Substitutions in a helical minibinder against a bacterial IbrB-like domain

Target, a bacterial IbrB-like domain-containing protein (possibly one domain of it): MPVLNVQMIPVEKIRANDYNPNKVATPEMKLLKHSIEEDGYTQPVVTFYDEEDDIYEIVDGFHRYTFAIKYFDLEEIPCTVIK

Starting binder, 93 residues: NRELRRVRRRQRRLLRIARRALRRLQHYHRHGGGSHHEIERLRQEFRRSLGDAALLIGDFAEDNPDMDPEDQRKVRESKAQQRAALRGYWALL

Here is the predicted structure of the unmutated complex.
């Protein structure tokens, strides 16, 4: 399903809480590779904009974010912003 | 590096498949046409082939952290090509 209002958000403005894709253990990497076919890593990441910190927090799409950072070295990724 | 050449050859084949699918998707985006089933088949083909290419290069880099600077450059080049394809797809969203 296409997503309306997709914005390209710089990676440095995205916060994934305590998740760090560069420190992902082997079992978690296996899940990420498996999710390529199931979660559609080409889809936008859903974020919430925190006005106080001027940061976008990931609400949905942690696997898409993780895969993009780990394997594509992207400077920005497509996001939808809720609320 | 013999293993890297083998991996990159496979990666380039997968990238060509992804780029072909992307060109067809771009055509439909620009001009219309294409049934829902054809468009979804092309999206799936792009996703699978590009994802497999990215895994090949990424897994090689992870398994060879001490590769020499020339091999590092080749890996970065492969990744840049994959990024360009993915950005091209995202422009259609």
């Amino acid at each position: 399903m296409p997503v309306l209002n997709v914005q390209m958000i710089p990676v440095e403005k995205i916060r994934a809480n305590d998740y760090n894709p560069n420190k992902v253990a082997t079992p978690e990497m296996k899940l990420l590779k498996h999710s390529i076919e199931e979660d559609g890593y080409t889809q936008p990441v859903v974020t919430f904009y925190d006005e106080e910190d001027d940061i976008y927090e990931i609400v949905d799409g942690f696997h898409r974010y993780t895969f993009a950072i780990k394997y594509f070295d992207l400077e920005e990724i497509p996001c939808t912003v809720i609320k | 590096n013999r293993e890297l050449r083998r991996v990159r050859r496979r990666q380039r084949r997968l990238l060509r498949i992804a780029r072909r699918a992307l060109r067809r998707l771009q055509h439909y985006h620009r001009h219309g046409g294409g049934s829902h089933h054809e468009i979804e088949r092309l999206r799936q083909e792009f996703r699978r082939s590009l994802g497999d290419a990215a895994l090949l290069i990424g897994d090689f880099a992870e398994d060879n952290p001490d590769m020499d600077p020339e091999d590092q450059r080749k890996v970065r080049e492969s990744k840049a090509q994959q990024r360009a394809a993915l950005r091209g797809y995202w422009a259609l969203l």

The target's site combined a loop from Gly40 to Pro44, helical residues including Phe67, Tyr71 and Phe72, and a nonpolar patch of Met8, Leu74, Ile77 and Pro78. The binder faced it with its second and third helices. Nothing here was measured: all structures and outcomes were computational predictions. Each round made one substitution in the parent sequence, the best design up to that point, and was compared with it.

Round 1. Binder Leu50, in the second helix, lay against target Phe72 and was changed to Met. The variant ranked worse. Met still reached Phe72, and new polar contacts formed with target Lys30 and Thr26, but binder Phe46, Leu55 and Trp90 lost touch with target Thr42, Phe67 and Ile77, respectively. Leucine's shape may have seated the surrounding nonpolar contacts better.

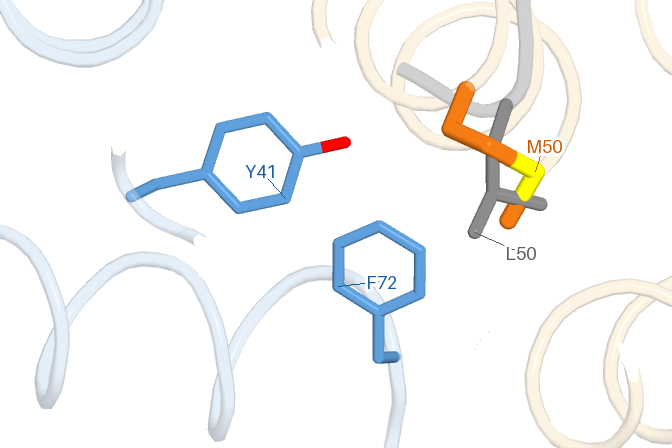
Leu50 to Met near target Tyr41 and Phe72, with the old side chain in gray, the new one in orange and target residues in blue. Only one of the repeated predictions is pictured each time, with dashes for its possible hydrogen bonds; the description keeps to bonds found in a majority of the models.

Round 2. Arg48 to Tyr replaced a second-helix residue that formed a salt bridge with target Glu37. The substitution was predicted to be tolerated, with little change in rank. Tyr rested against target His34, and binder Leu55 gained contact with target Lys30. The salt bridge was apparently replaceable.

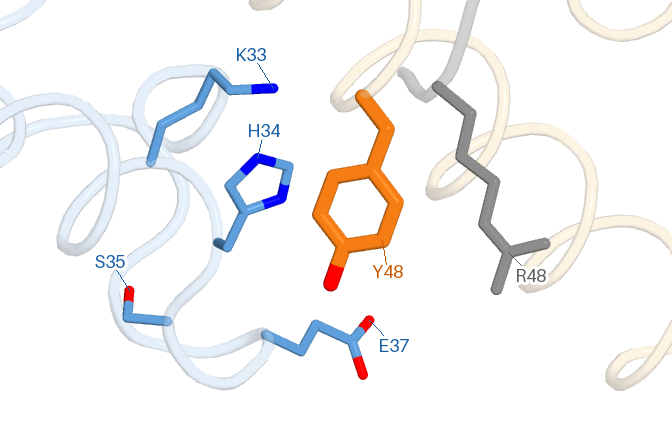
Arg48 to Tyr with target Lys33, His34, Ser35 and Glu37.

Round 3. Phe46 to Trp enlarged a second-helix ring that sat against target Thr42. This design ranked far worse. The binder could not be placed reliably, so its new contacts were unknown. The bulkier indole may not have fitted beside the target loop.

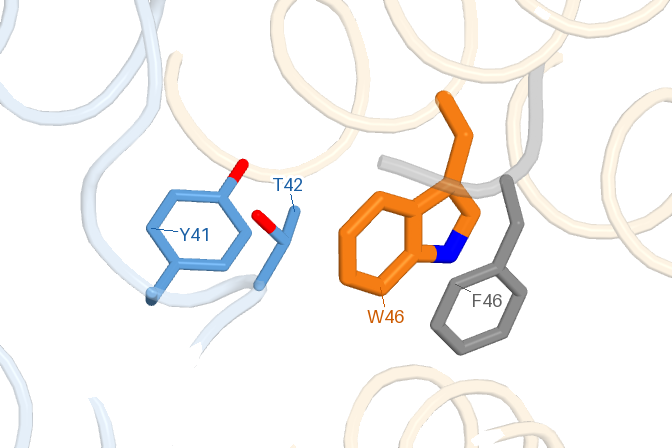
Phe46 to Trp beside target Tyr41 and Thr42.

Round 4. Binder Glu62, late in the second helix, only grazed target Lys70 and Tyr71 and was replaced by Tyr. The ranking hardly moved. The ring met target Thr26, and binder Asp59 gained a hydrogen bond to target Tyr71, but these additions at the edge of the site seemed to count for little.

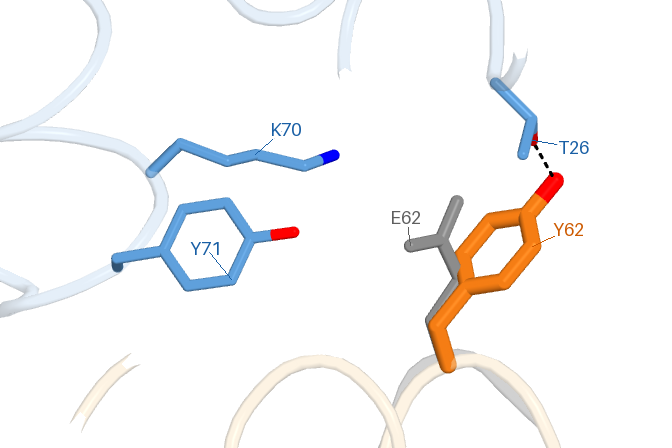
Glu62 to Tyr with target Thr26, Lys70 and Tyr71.

Round 5. Leu50 to Val shortened the binder side chain lying against target Phe72. The change was predicted to be severely damaging. Val still touched Phe72, but binder Phe46 lost target Thr42 and binder Trp90 lost target Ile77, as had happened with Met. Since both a shorter and a more flexible side chain fared worse, leucine's particular reach and branching probably mattered more than hydrophobicity alone.

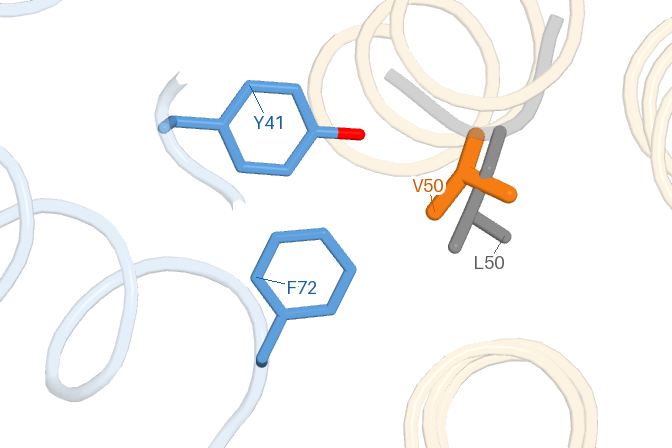
Leu50 to Val near target Tyr41 and Phe72.

Round 6. In the binder's third helix, Tyr89, which leaned on target Thr42, became Arg. The variant ranked far below the parent sequence. No dependable binding arrangement emerged to show its contacts. A flexible, charged side chain was plausibly a poor substitute for a flat ring covering this part of the loop.

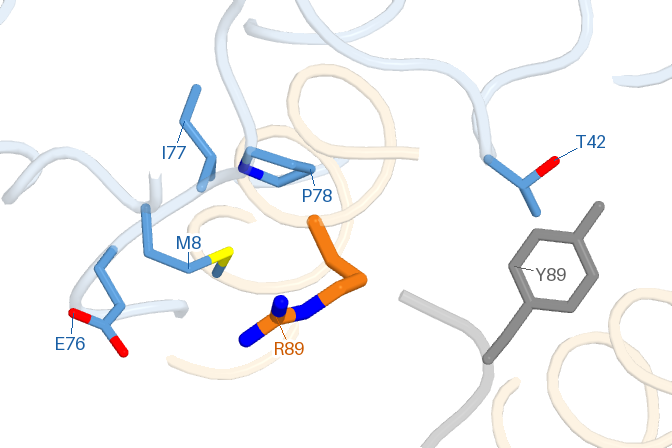
Tyr89 to Arg, laid onto the parent's pose, with target Met8, Thr42, Glu76, Ile77 and Pro78.

Round 7. Binder Arg47, in the second helix, lay along target Gly40, Tyr41 and Thr42, with a backbone hydrogen bond to Tyr41. It was changed to Thr. The substitution was predicted to be advantageous, and this design became the parent sequence. Thr kept all those contacts and added a hydrogen bond to Thr42. A short hydroxyl-bearing side chain likely suited the nearby polar loop, offering a partner with less flexibility than arginine.

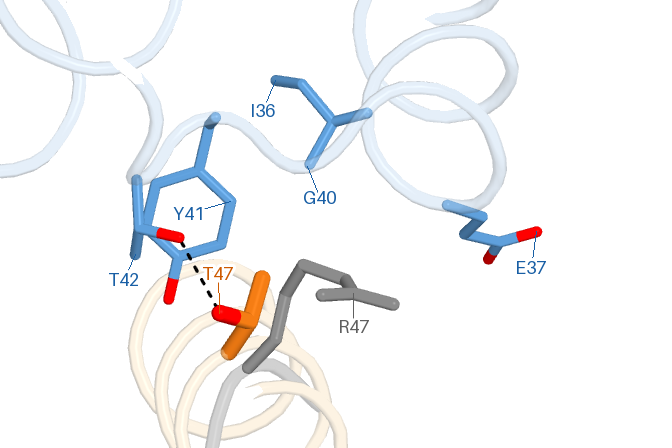
Arg47 to Thr with target Ile36, Glu37, Gly40, Tyr41 and Thr42.

Round 8. In the new parent sequence, binder Glu62 formed a salt bridge with target Lys70. Shortening it to Asp left the rank essentially unchanged. Asp only brushed Lys70, which suggested that this peripheral charge pair contributed little.

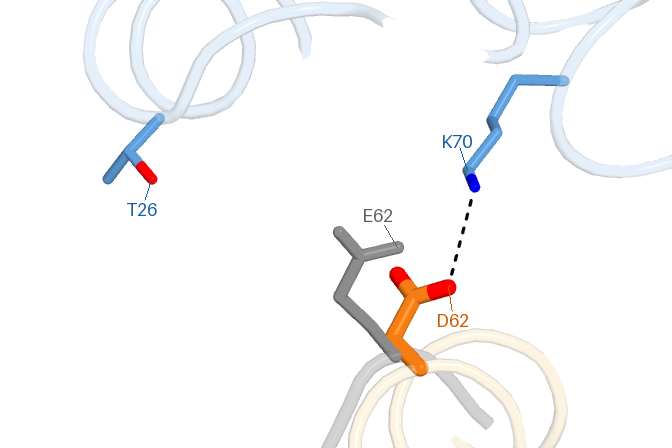
Glu62 to Asp with target Thr26 and Lys70.

Round 9. Leu93 to Phe altered the binder's last residue, which touched target Val6, Pro44 and Pro78. It was predicted to be tolerated, with no clear gain. Phe kept Val6 and Pro44 but lost Pro78, and binder Asp52 no longer sat near the similarly charged target Glu37. The chain end probably had the freedom to accommodate either nonpolar side chain.

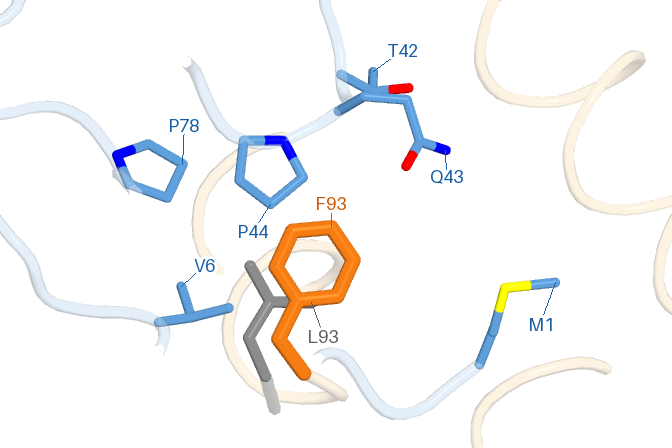
Leu93 to Phe with target Met1, Val6, Thr42, Gln43, Pro44 and Pro78.

Round 10. Glu62 to Ile removed the binder's acidic partner for target Lys70. The design ranked level with the parent sequence. Ile made only glancing contact with target Lys70 and Tyr71, while binder Asp59 gained a hydrogen bond to Tyr71. With aromatic, acidic and aliphatic residues all accepted, position 62 appeared to be permissive.

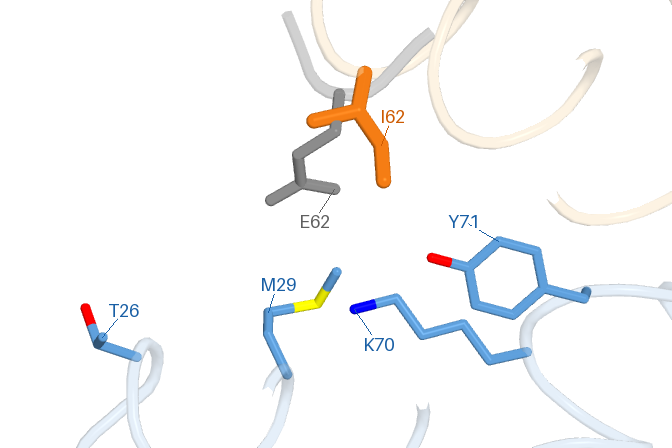
Glu62 to Ile with target Thr26, Met29, Lys70 and Tyr71.

Round 11. Binder Asp59, in the second helix, formed a salt bridge with target Lys33 and was lengthened to Glu. The predicted effect was neutral. Glu found no lasting partner on the target, binder Leu86 gained contact with target Leu74, and binder Asp52 no longer lay close to target Glu37. Either the salt bridge mattered little or these shifts offset its loss.

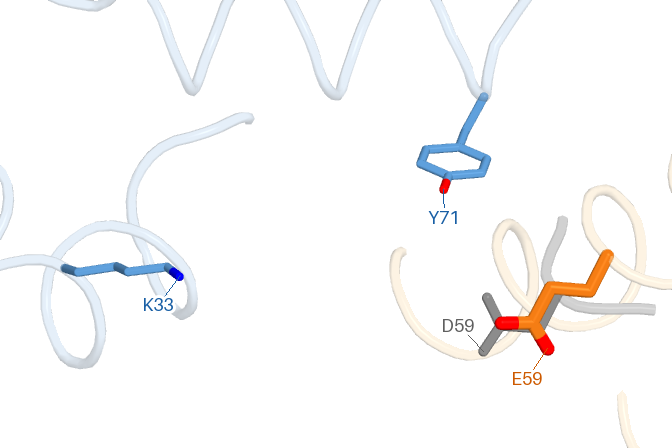
Asp59 to Glu with target Lys33 and Tyr71.

Round 12. Leu55 to Val trimmed a second-helix side chain that touched target Lys33, Phe67 and Tyr71. The variant ranked better and was carried forward as the parent sequence. Val gave up Lys33 but kept both aromatic partners; binder Asp59 hydrogen-bonded to Tyr71, and binder Leu86 reached target Leu74. The smaller residue may have let the helix settle more comfortably against the rings. Each added contact had also appeared in neutral rounds, so neither alone explained the gain.

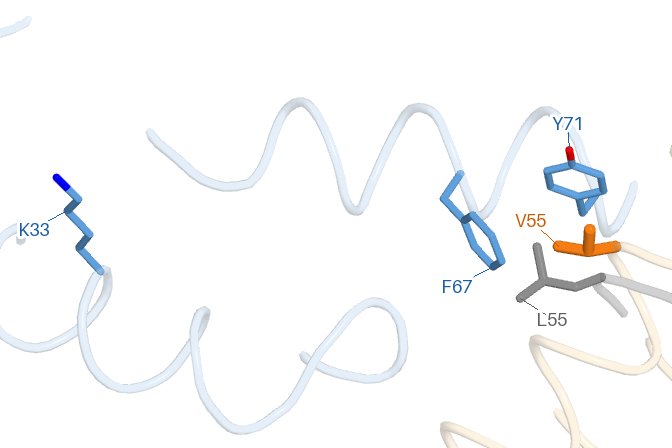
Leu55 to Val with target Lys33, Phe67 and Tyr71.

Round 13. Arg10 to Glu reversed a charge in the binder's first helix, at a position with no persistent target contact. It was predicted to be tolerated and left the rank about the same. Glu made no such contact either, as expected for a residue away from the site.

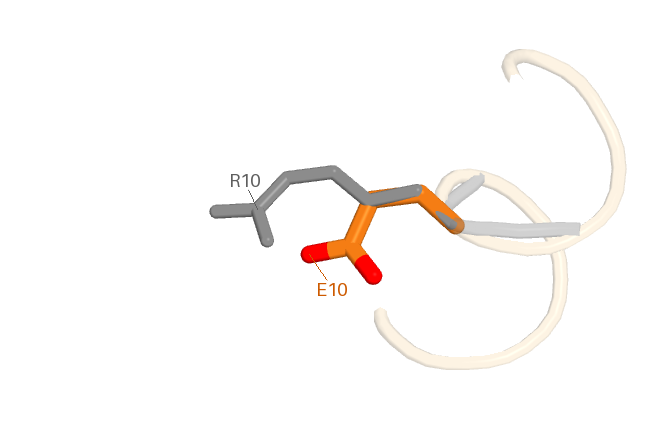
Arg10 to Glu, with the old binder laid onto the new pose and no target residue near enough to draw.

Round 14. Binder Asp59, now hydrogen-bonded to target Tyr71, was changed to Asn. The two designs ranked about equally. Asn only skimmed Tyr71, so neither the charge nor the hydrogen bond seemed necessary.

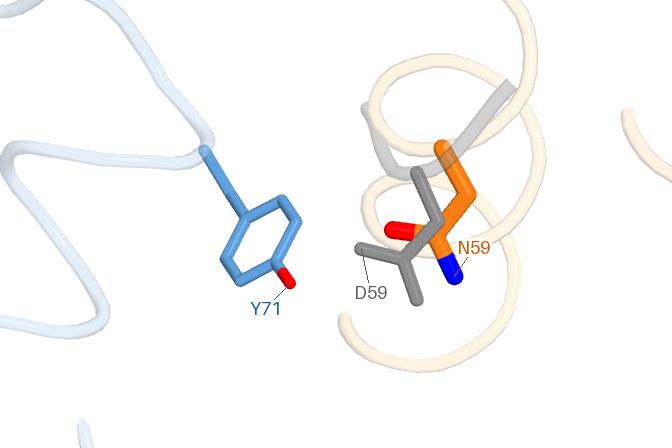
Asp59 to Asn beside target Tyr71.

Round 15. Asp52 to Asn neutralized a second-helix residue that had begun near target Glu37 but had no regular target partner in this parent sequence. No real change was predicted. Asn also stayed clear of the target, and there was probably little repulsion left to relieve.

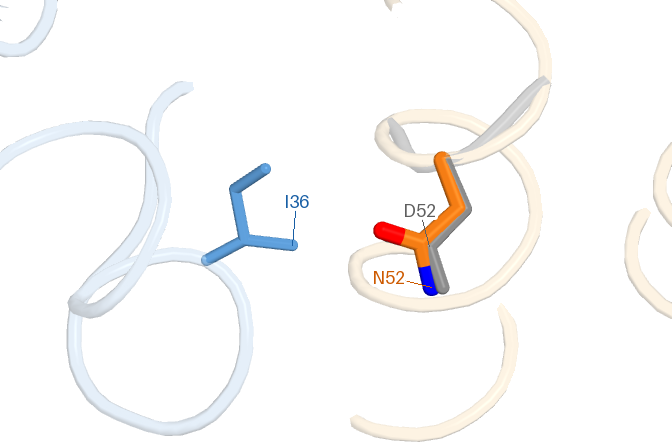
Asp52 to Asn near target Ile36, with the old binder laid onto the new pose.

Round 16. Binder Glu40, in the second helix, sat near another acid, target Asp39, and was switched to Arg. The rank stayed much the same. The pairing of negative charges disappeared, but Arg formed no stable contact in its place. Any repulsion had likely been weak.

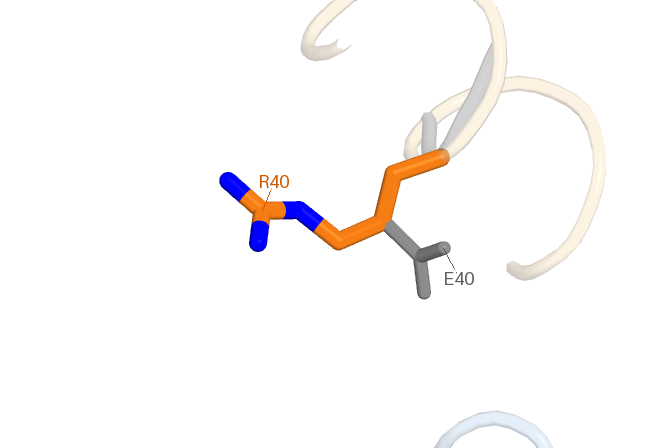
Glu40 to Arg, with the old binder laid onto the new pose and no target residue within drawing range.

Round 17. Asp59 to Trp put a large ring in place of the binder's hydrogen-bond partner for target Tyr71. This was predicted to be damaging, and the parent sequence was retained. Trp also hydrogen-bonded to Tyr71, so the contacts did not explain the drop. Because Glu and Asn had been tolerated, its bulk or greater hydrophobicity was a possible cause.

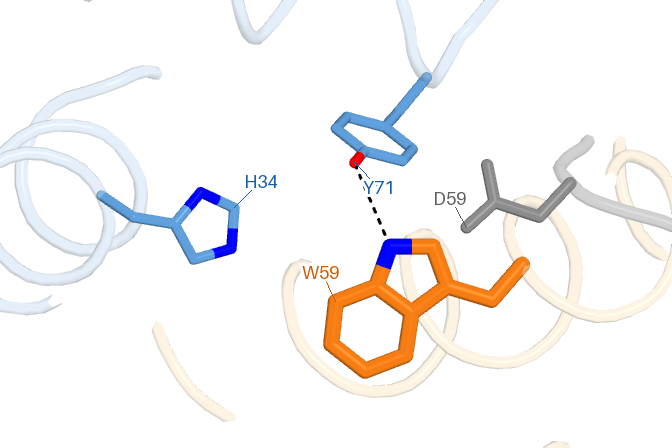
Asp59 to Trp with target His34 and Tyr71.

The best design carried Arg47 to Thr and Leu55 to Val. It ranked far better than the starting binder, and its interface was predicted with confidence.

Final binder: NRELRRVRRRQRRLLRIARRALRRLQHYHRHGGGSHHEIERLRQEFTRSLGDAAVLIGDFAEDNPDMDPEDQRKVRESKAQQRAALRGYWALL

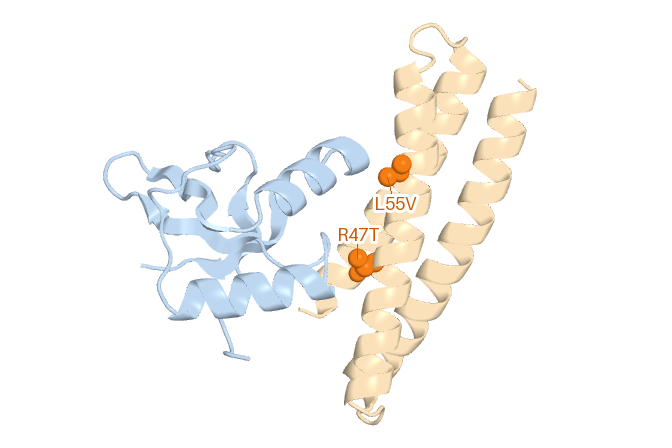
The final complex, with the target in pale blue, the binder in pale orange and the side chains that differ from the start as orange spheres.

For this target, the predictions favored a closely fitted, mostly nonpolar interface with hydrogen bonds to the loop at Tyr41 and Thr42. On the binder, they favored Phe46 and Tyr89 against target Thr42, a small hydroxyl-bearing Thr47 bonded to it, Leu50 against target Phe72, and a compact Val55 against target Phe67 and Tyr71. Binder Ala54, Gln82, Arg83 and Leu86 also surrounded Phe72, and Trp90 covered the target's nonpolar patch, although these positions were never varied.

The choices to avoid were Trp at binder position 46, Val at 50 and Arg at 89, and less severely Met at 50 and Trp at 59. Position 59 accepted modest polar side chains, and position 93 took Leu or Phe. Changing the charge at binder positions 10, 40, 48, 52 or 62 made little predicted difference, so the models favored side-chain fit at the center of the site over charge pairing around its edge.